The target is a DUF4242 domain-containing protein from a Hydrogenedentes bacterium.

Target sequence: MEYRVTWTIDLDADSPEDAARRALEIHRNPESWATHFEVRNPQDRVQEVDLGYPVKTARAETVHVLVPMEDGIVRGVQTFRTAEAAAKAEKKWLRATNIRDEKEREQKSDWGTGIAVWECDLKG

Starting minibinder sequence: DKFLGLDITVEELKKMSRKELKKVQKEARQRFLEKIKEPFKYDNLDEAPVKAESYIEKYNYFFKQIKDVLKNQ

The predicted pose of the binder on its target:
């Protein structure tokens, strides 16, 4: 059966060529968490496949989990293999919700707007 | 409705003050944030997100019920 496979990443770069080179470097890095693919069959049905999730996570002993909440409502859960990726996502979320310092973070959390971040060790 | 040991009916919620309702929401939020960690302690990463989404759905439903009661006060 013939499949169409798509891998997508958002990144900052100095030019389109620079963006492509950086994306290629990430794609070829065996330690990358960017292992999520969209796979289309000939009937145009899409399946999401993460090649790193069951195997690399079983070898990686730590996962970073983010649970964002706005006005008491949770939109989902995000997982990351590195503290750096989790910290970047947390910072982006705090900027998007206009949380500028620790005092505002505590105040908004009491009112149901905040982001829970933790790590857990998995042995697979 | 029941949520993580908070066994409170809609009729009971309607009898609560605004302050009491906000306190229940805060308690529900705190219990949810503790509970959501369990899938990532005991399940593998294939199952943990699925169980986490189920907990999220139950929590959002309970929280929204209280929000609707507050709106009608």
């Amino acid at each position: 059966m013939e499949y169409r496979v798509t891998w997508t990443i958002d990144l900052d770069a100095d030019s389109p060529e620079d963006a492509a080179r950086r994306a290629l470097e990430i794609h070829r890095n065996p330690e990358s968490w960017a292992t999520h693919f969209e796979v289309r069959n000939p009937q145009d049905r899409v399946q999401e496949v993460d090649l790193g999730y069951p195997v690399k996570t079983a070898r990686a002993e730590t996962v970073h989990v983010l649970v964002p909440m706005e006005d008491g409502i949770v939109r989902g859960v995000q997982t990351f293999r590195t503290a750096e990726a989790a910290a970047k996502a947390e910072k982006k979320w705090l900027r998007a919700t206009n949380i500028r310092d620790e005092k505002e973070r505590e105040q908004k959390s009491d009112w149901g707007t905040g982001i829970a971040v933790w790590e857990c060790d998995l042995k697979g | 409705d029941k949520f993580l040991g908070l066994d409170i009916t809609v009729e009971e919620l309607k009898k609560m003050s605004r302050k009491e309702l906000k306190k229940v929401q805060k308690e529900a939020r705190q219990r949810f944030l503790e509970k959501i960690k369990e899938p990532f302690k005991y399940d593998n990463l294939d199952e943990a997100p699925v169980k986490a989404e189920s907990y999220i759905e139950k929590y959002n439903y309970f929280f929204k019920q209280i929000k609707d009661v507050l709106k009608n006060q």

All structures and binding effects here are computed predictions that still need testing by experiment.

## Mutant 1: position 32

The binder's F32 rests against target V67, M69 and V74. Can a mutant with F to Y at position 32 out-bind the starting design?

Prediction: No, it falls far short. Y32 keeps target M69 and V74 but loses V67. The added hydroxyl is probably a poor match for this greasy patch.

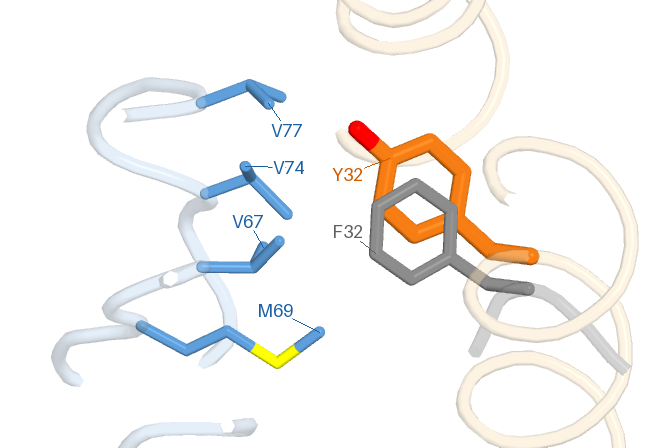
F to Y at binder position 32, with the old side chain gray, the new one orange, and target V67, M69, V74 and V77 blue. In every panel, a dashed line is a polar contact in that particular model; the text follows the consensus of the predictions, so the two can differ.

## Mutant 2: position 40

Consider F to Q at position 40, where the binder's ring touches target V65, V77, T79, W118 and C120. Does it raise, lower or preserve binding?

Prediction: Lowers it sharply. Q40 makes a backbone hydrogen bond with target D121 but loses the ring's packing, suggesting that a polar amide cannot cover this hydrophobic surface.

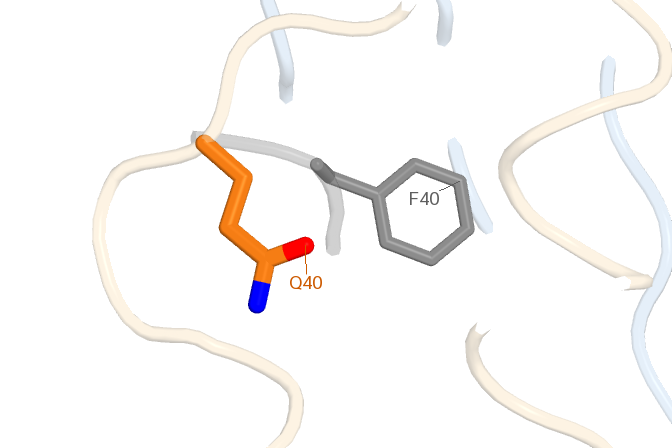
F to Q at binder position 40.

## Mutant 3: position 52

The binder's A52, in its third helix, only grazes target V77. Would A to G at position 52 help or hurt the interaction?

Prediction: Hurt, badly. No reliable bound structure emerges, so contacts cannot explain the drop. Glycine's flexibility may destabilize the helix.

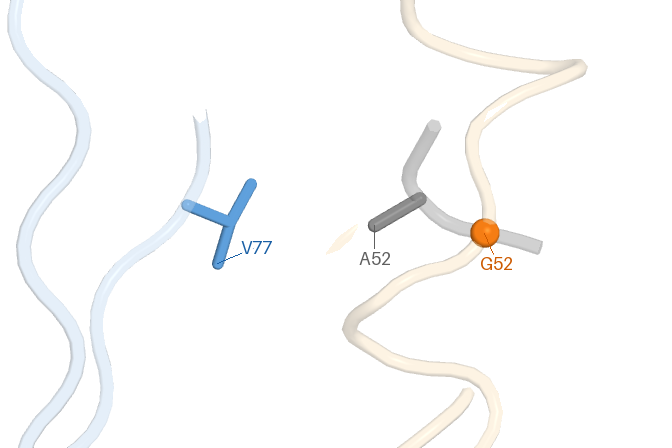
A to G at binder position 52, beside target V77.

## Mutant 4: positions 36, 46 and 56

This mutant combines I to V at position 36, D to E at position 46 and I to T at position 56. Binder I36 touches target W118, I56 touches target V74 and G76, and binder D46 has no stable partner. Is affinity expected to increase?

Prediction: No, a decrease is expected. V36 keeps target W118 and E46 reaches target A34, but T56 loses target G76. Trimming two hydrophobic side chains may loosen the fit, though no substitution is tested alone.

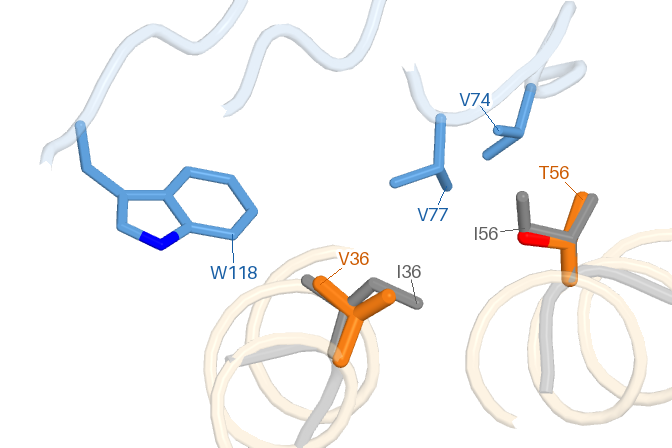
I to T at binder position 56 and I to V at position 36, with target V74, V77 and W118.

## Mutant 5: position 37

The binder's K37 lies against target W118. Can a mutant with K to L at position 37 out-bind the starting design?

Prediction: No, it falls short. L37 touches target V65, W118 and C120, but the binder shifts, and its R29 loses a hydrogen bond to the backbone of target D110. The extra local packing seems to cost contacts elsewhere.

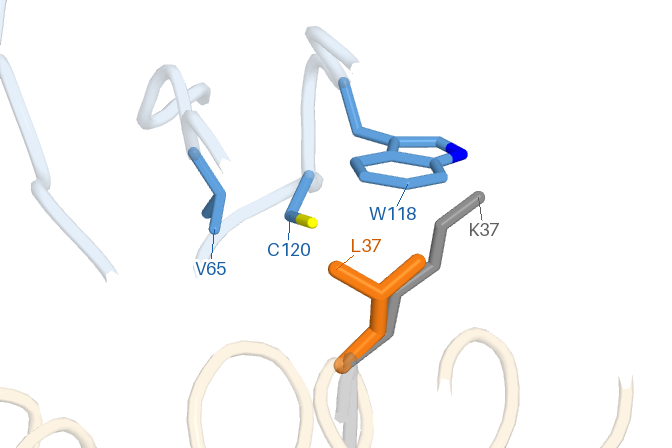
K to L at binder position 37, with target V65, W118 and C120.

## Mutant 6: positions 29, 45 and 67

Consider R to F at position 29, L to I at position 45 and K to M at position 67. Besides bonding to target D110, binder R29 touches target M69 and G112. L45 meets target V63 and L122, and K67 brushes target D71. Is binding raised, lowered or preserved?

Prediction: Lowered. In a shifted binder, F29 meets target M69 and V74, I45 adds target W33, and M67 finds target W111. Losing the arginine's hydrogen bond may contribute.

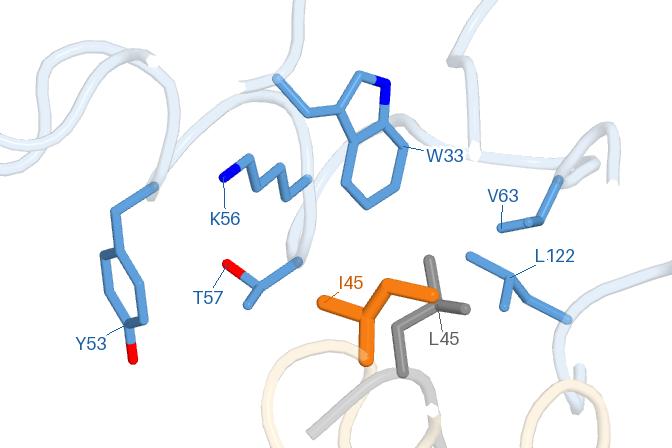
L to I at binder position 45, with target residues including W33, V63 and L122.

## Mutant 7: positions 29, 46 and 59

Here the substitutions are R to K at position 29, D to M at position 46 and Y to R at position 59. Binder Y59 covers target M69, G72 and V74 and hydrogen-bonds to the G72 backbone. Binder R29 bonds to target D110, while D46 lacks a lasting target contact. Would the trio help or hurt?

Prediction: Hurt, severely. The complex is too uncertain to read contacts from, though disturbing two backbone hydrogen bonds is a plausible cause.

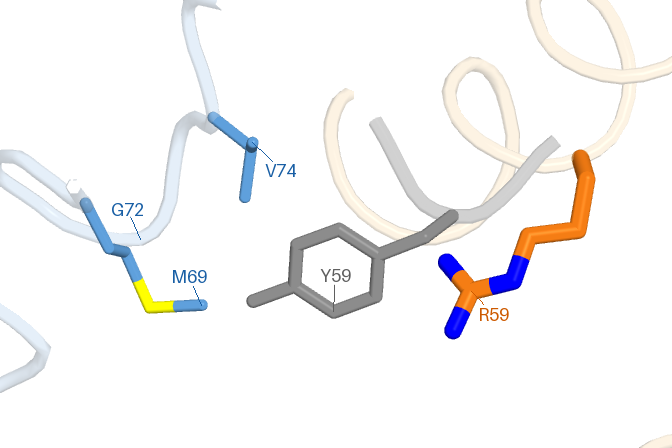
Y to R at binder position 59, overlaid on the earlier pose with target M69, G72 and V74.

## Mutant 8: position 49

The binder's P49 sits in the third helix without consistently touching the target. Is P to M at position 49 expected to increase affinity?

Prediction: Yes, an increase is expected. Binder M49 and I56 both now reach target V77, although binder F40 and L45 give up some contacts. Methionine probably extends the hydrophobic face, and removing proline may also steady the helix. This becomes the best design so far, and M49 is carried forward.

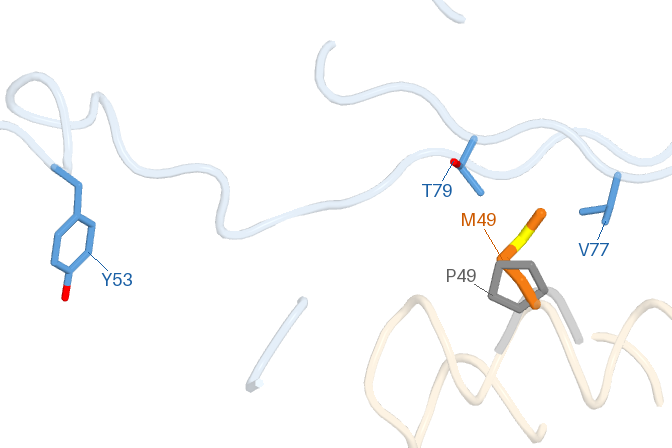
P to M at binder position 49, with target Y53, V77 and T79.

## Mutant 9: positions 36, 40 and 63

This mutant has I to V at position 36, F to L at position 40 and F to S at position 63. Binder I36 touches target W118, F40 spans target V65, W118 and C120, and F63 covers target D71 and G72. Can it out-bind the best design so far?

Prediction: No, it falls far short. V36 keeps target W118 and S63 hydrogen-bonds to the target's G72 backbone, but L40 retains only target C120. The smaller side chains together probably leave too much surface uncovered.

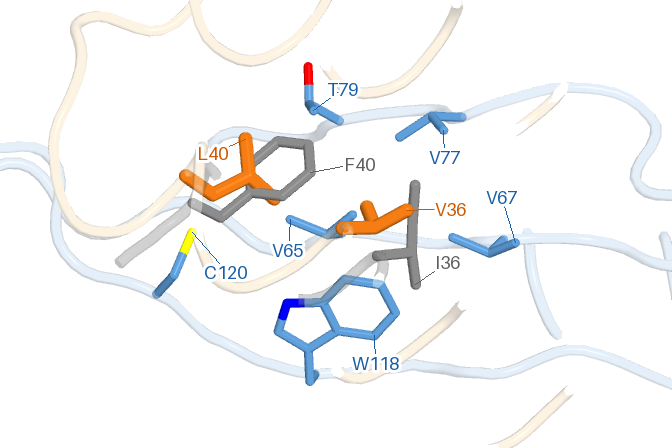
F to L at binder position 40 and I to V at position 36, with target residues including V65, W118 and C120.

## Mutant 10: position 67

Consider K to E at position 67, where the binder only skims target D71. Does it raise, lower or preserve binding?

Prediction: Roughly preserves it. E67 has no persistent target contact, so this edge position seems to tolerate charge reversal. The substitution is not kept.

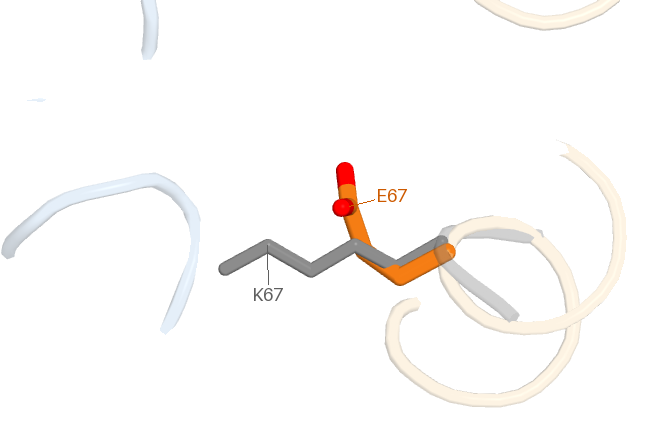
K to E at binder position 67.

## Mutant 11: positions 45, 53 and 67

Binder L45 touches target L122, while E53 grazes target V77 and K67 grazes target D71. Would L to W at position 45, E to F at position 53 and K to P at position 67 help or hurt?

Prediction: Hurt. W45 hydrogen-bonds to target T79 and F53 leans on target V77, but the binder moves and its F32 loses target V67 and M69. Added bulk or a proline within the helix could be responsible.

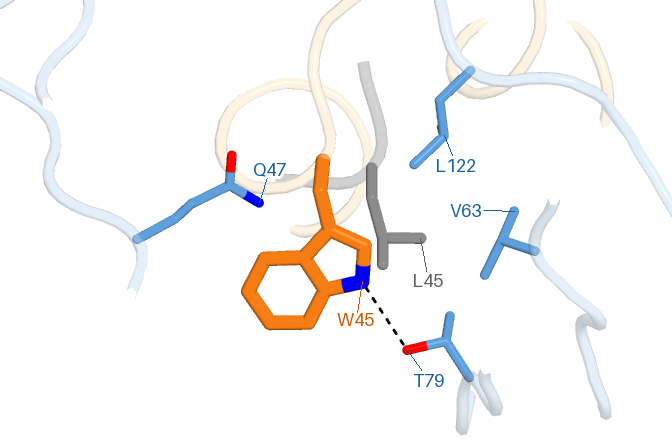
L to W at binder position 45, with target Q47, V63, T79 and L122.

## Mutant 12: position 22

The binder's K22, in its second helix, has no regular partner on the target. Is K to F at position 22 expected to increase affinity?

Prediction: No, essentially no change is expected. F22 finds no stable contact either, which probably explains the tie. The best design so far keeps K22.

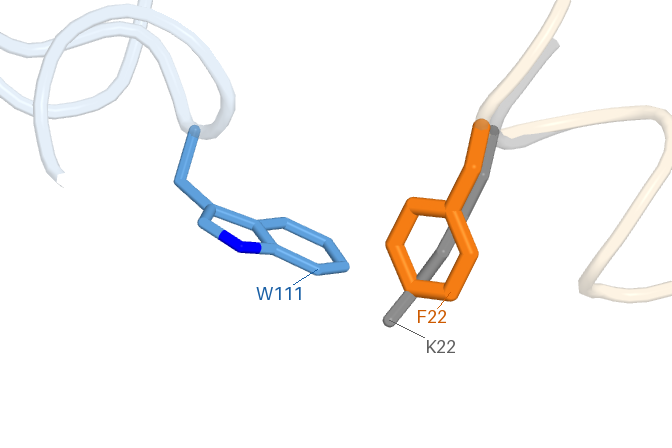
K to F at binder position 22, with target W111.

## Mutant 13: position 60

The binder's N60 touches target V74 and hydrogen-bonds to its backbone. Can a mutant with N to V at position 60 out-bind the best design so far?

Prediction: No, it trails by a wide margin. V60 merely brushes target I73. Its side chain cannot form the hydrogen bond, a likely reason for the loss.

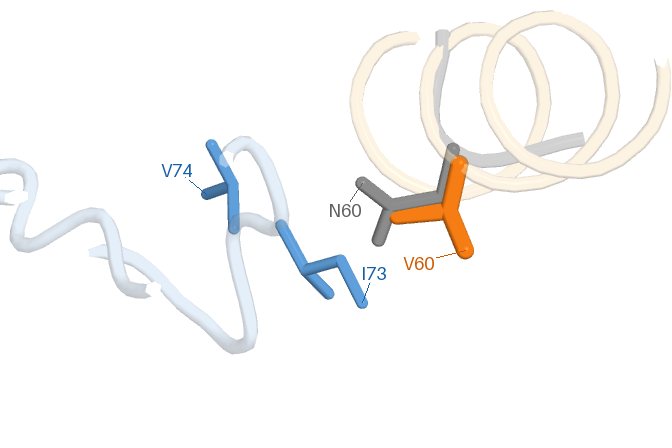
N to V at binder position 60, with target I73 and V74.

## Mutant 14: position 60

Consider N to I at position 60, which puts a larger hydrophobic side chain where the binder bonds to target V74. Does it raise, lower or preserve binding?

Prediction: Lowers it greatly. I60 settles against target I73, but the bond is gone, as is binder R29's bond to target D110. Both replacements suggest that packing cannot stand in for asparagine's amide.

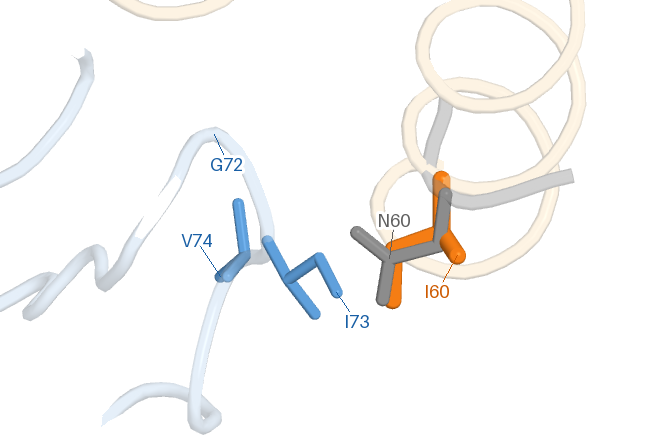
N to I at binder position 60, with target G72, I73 and V74.

## Mutant 15: positions 32, 56 and 59

Binder F32, I56 and Y59 surround target V74, with Y59 also bonding to target G72. Would F to I at position 32, I to L at position 56 and Y to D at position 59 help or hurt?

Prediction: Hurt, a great deal. L56 keeps its predecessor's contacts, but I32 holds only target V74 and D59 disengages. Losing both rings is the likeliest cause, though the effects are not separated.

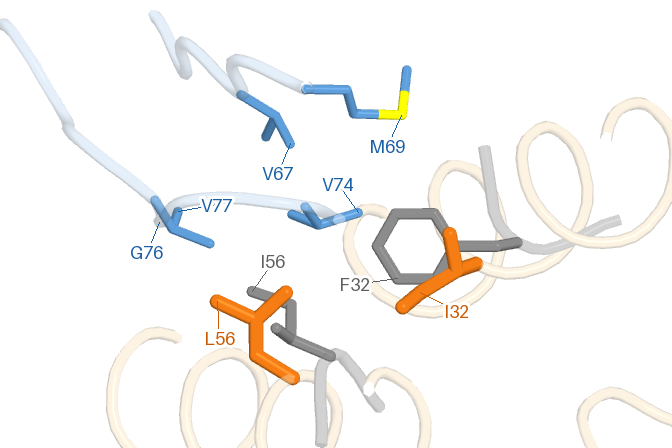
I to L at binder position 56 and F to I at position 32, with target V67, M69, V74, G76 and V77.

## Mutant 16: positions 2, 18 and 22

This mutant carries K to N at position 2, R to K at position 18 and K to F at position 22. None of these binder residues currently holds a target contact. Is affinity expected to increase?

Prediction: Yes, it is expected to rise. F22 now lies against target W111, plausibly a favorable meeting of aromatic rings. Since F22 alone only ties, the gain belongs to the combination, and contacts do not reveal what binder N2 or K18 adds. All three substitutions join the best design so far.

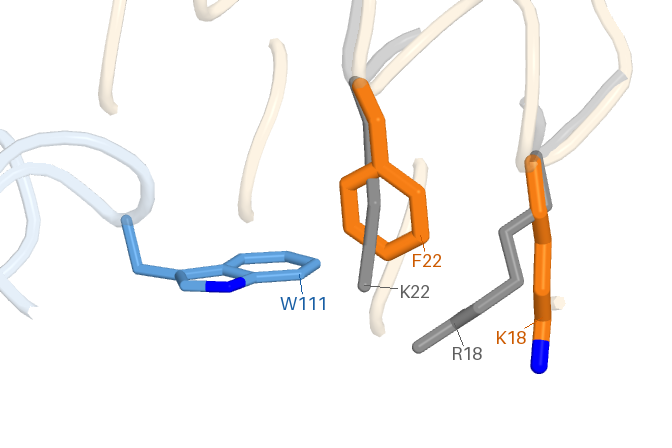
K to F at binder position 22 and R to K at position 18, with target W111.

## Mutant 17: position 36

The binder's I36 still rests on target W118. Can a mutant with I to Y at position 36 out-bind the best design so far?

Prediction: No, it falls short. Y36 trades target W118 for V67, perhaps because its larger ring does not fit where isoleucine sits.

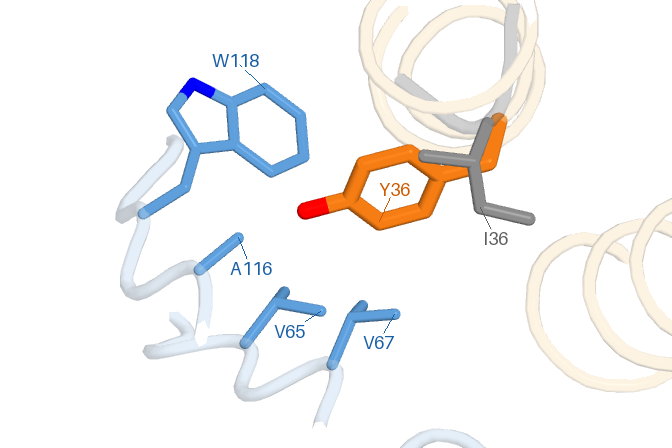
I to Y at binder position 36, with target V65, V67, A116 and W118.

## Mutant 18: positions 44, 63 and 70

Consider N to S at position 44, F to M at position 63 and L to W at position 70. Binder N44 touches target G124, F63 touches target G72, and L70 has no firm target contact. Is binding raised, lowered or preserved?

Prediction: Lowered. W70 reaches target W111, but binder S44 and M63 make only glancing contacts. Looser packing on the target's loops may outweigh the gain.

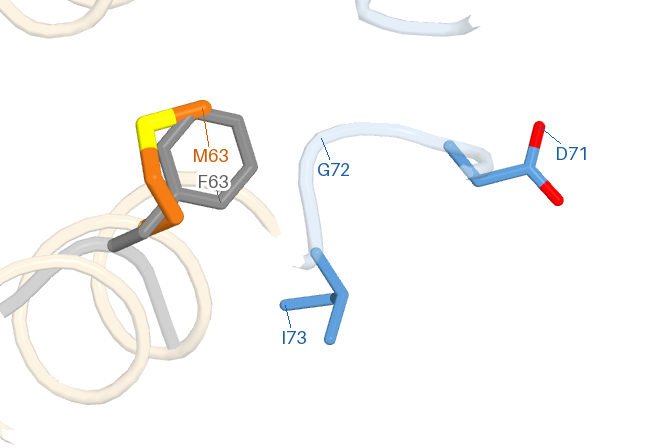
F to M at binder position 63, with target D71, G72 and I73.

## Mutant 19: positions 29, 36 and 63

Binder R29 bonds to target D110, I36 touches target W118, and F63 touches target G72. Would R to A at position 29, I to F at position 36 and F to H at position 63 help or hurt?

Prediction: Hurt, heavily. Binder F36 and H63 keep those partners, but A29 loses the bond and scarcely reaches target M69 and G112, and the binder shifts. Removing arginine probably contributes, though the other substitutions may too.

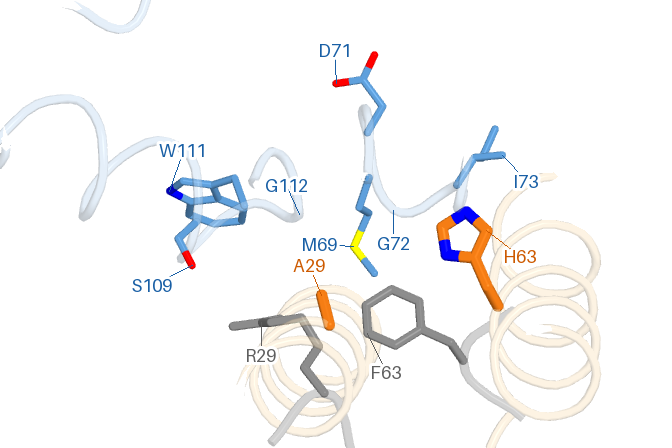
R to A at binder position 29 and F to H at position 63, with target residues including M69, G72 and G112.

## What the target wants

The best design overall is mutant 16, which is predicted to bind better than the start. It carries K to N at position 2, R to K at position 18, K to F at position 22 and P to M at position 49.

Final sequence: DNFLGLDITVEELKKMSKKELFKVQKEARQRFLEKIKEPFKYDNLDEAMVKAESYIEKYNYFFKQIKDVLKNQ

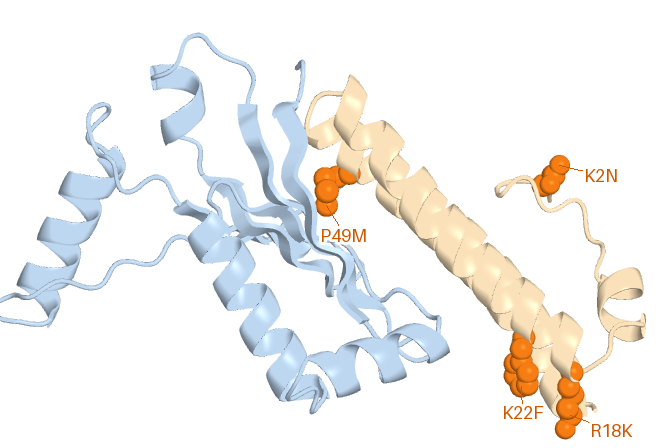
The final complex, with the target pale blue, the binder pale orange, and side chains that differ from the start as orange spheres.

The predictions favor a hydrophobic helical face laid across the target's strands. On the binder, that means phenylalanine at position 32 against target M69 and V74, and at position 40 against target V65, W118 and C120. Around these rings, isoleucine at position 36 meets target W118, while methionine at 49 and isoleucine at 56 cover target V77. At the edges, binder F63 covers target G72, and F22 reaches target W111 when accompanied by binder N2 and K18.

They also favor side chains that hydrogen-bond to the target's backbone: binder R29 to target D110, Y59 to target G72, and N60 to target V74. The evidence is cleanest for N60, the only one of these changed alone.

The predictions argue against added polarity at binder positions 32 and 40, hydrophobic replacements at 60, and glycine at 52. Extra hydrophobic contact also appears unhelpful when it moves the binder off its existing partners, as leucine at position 37 does.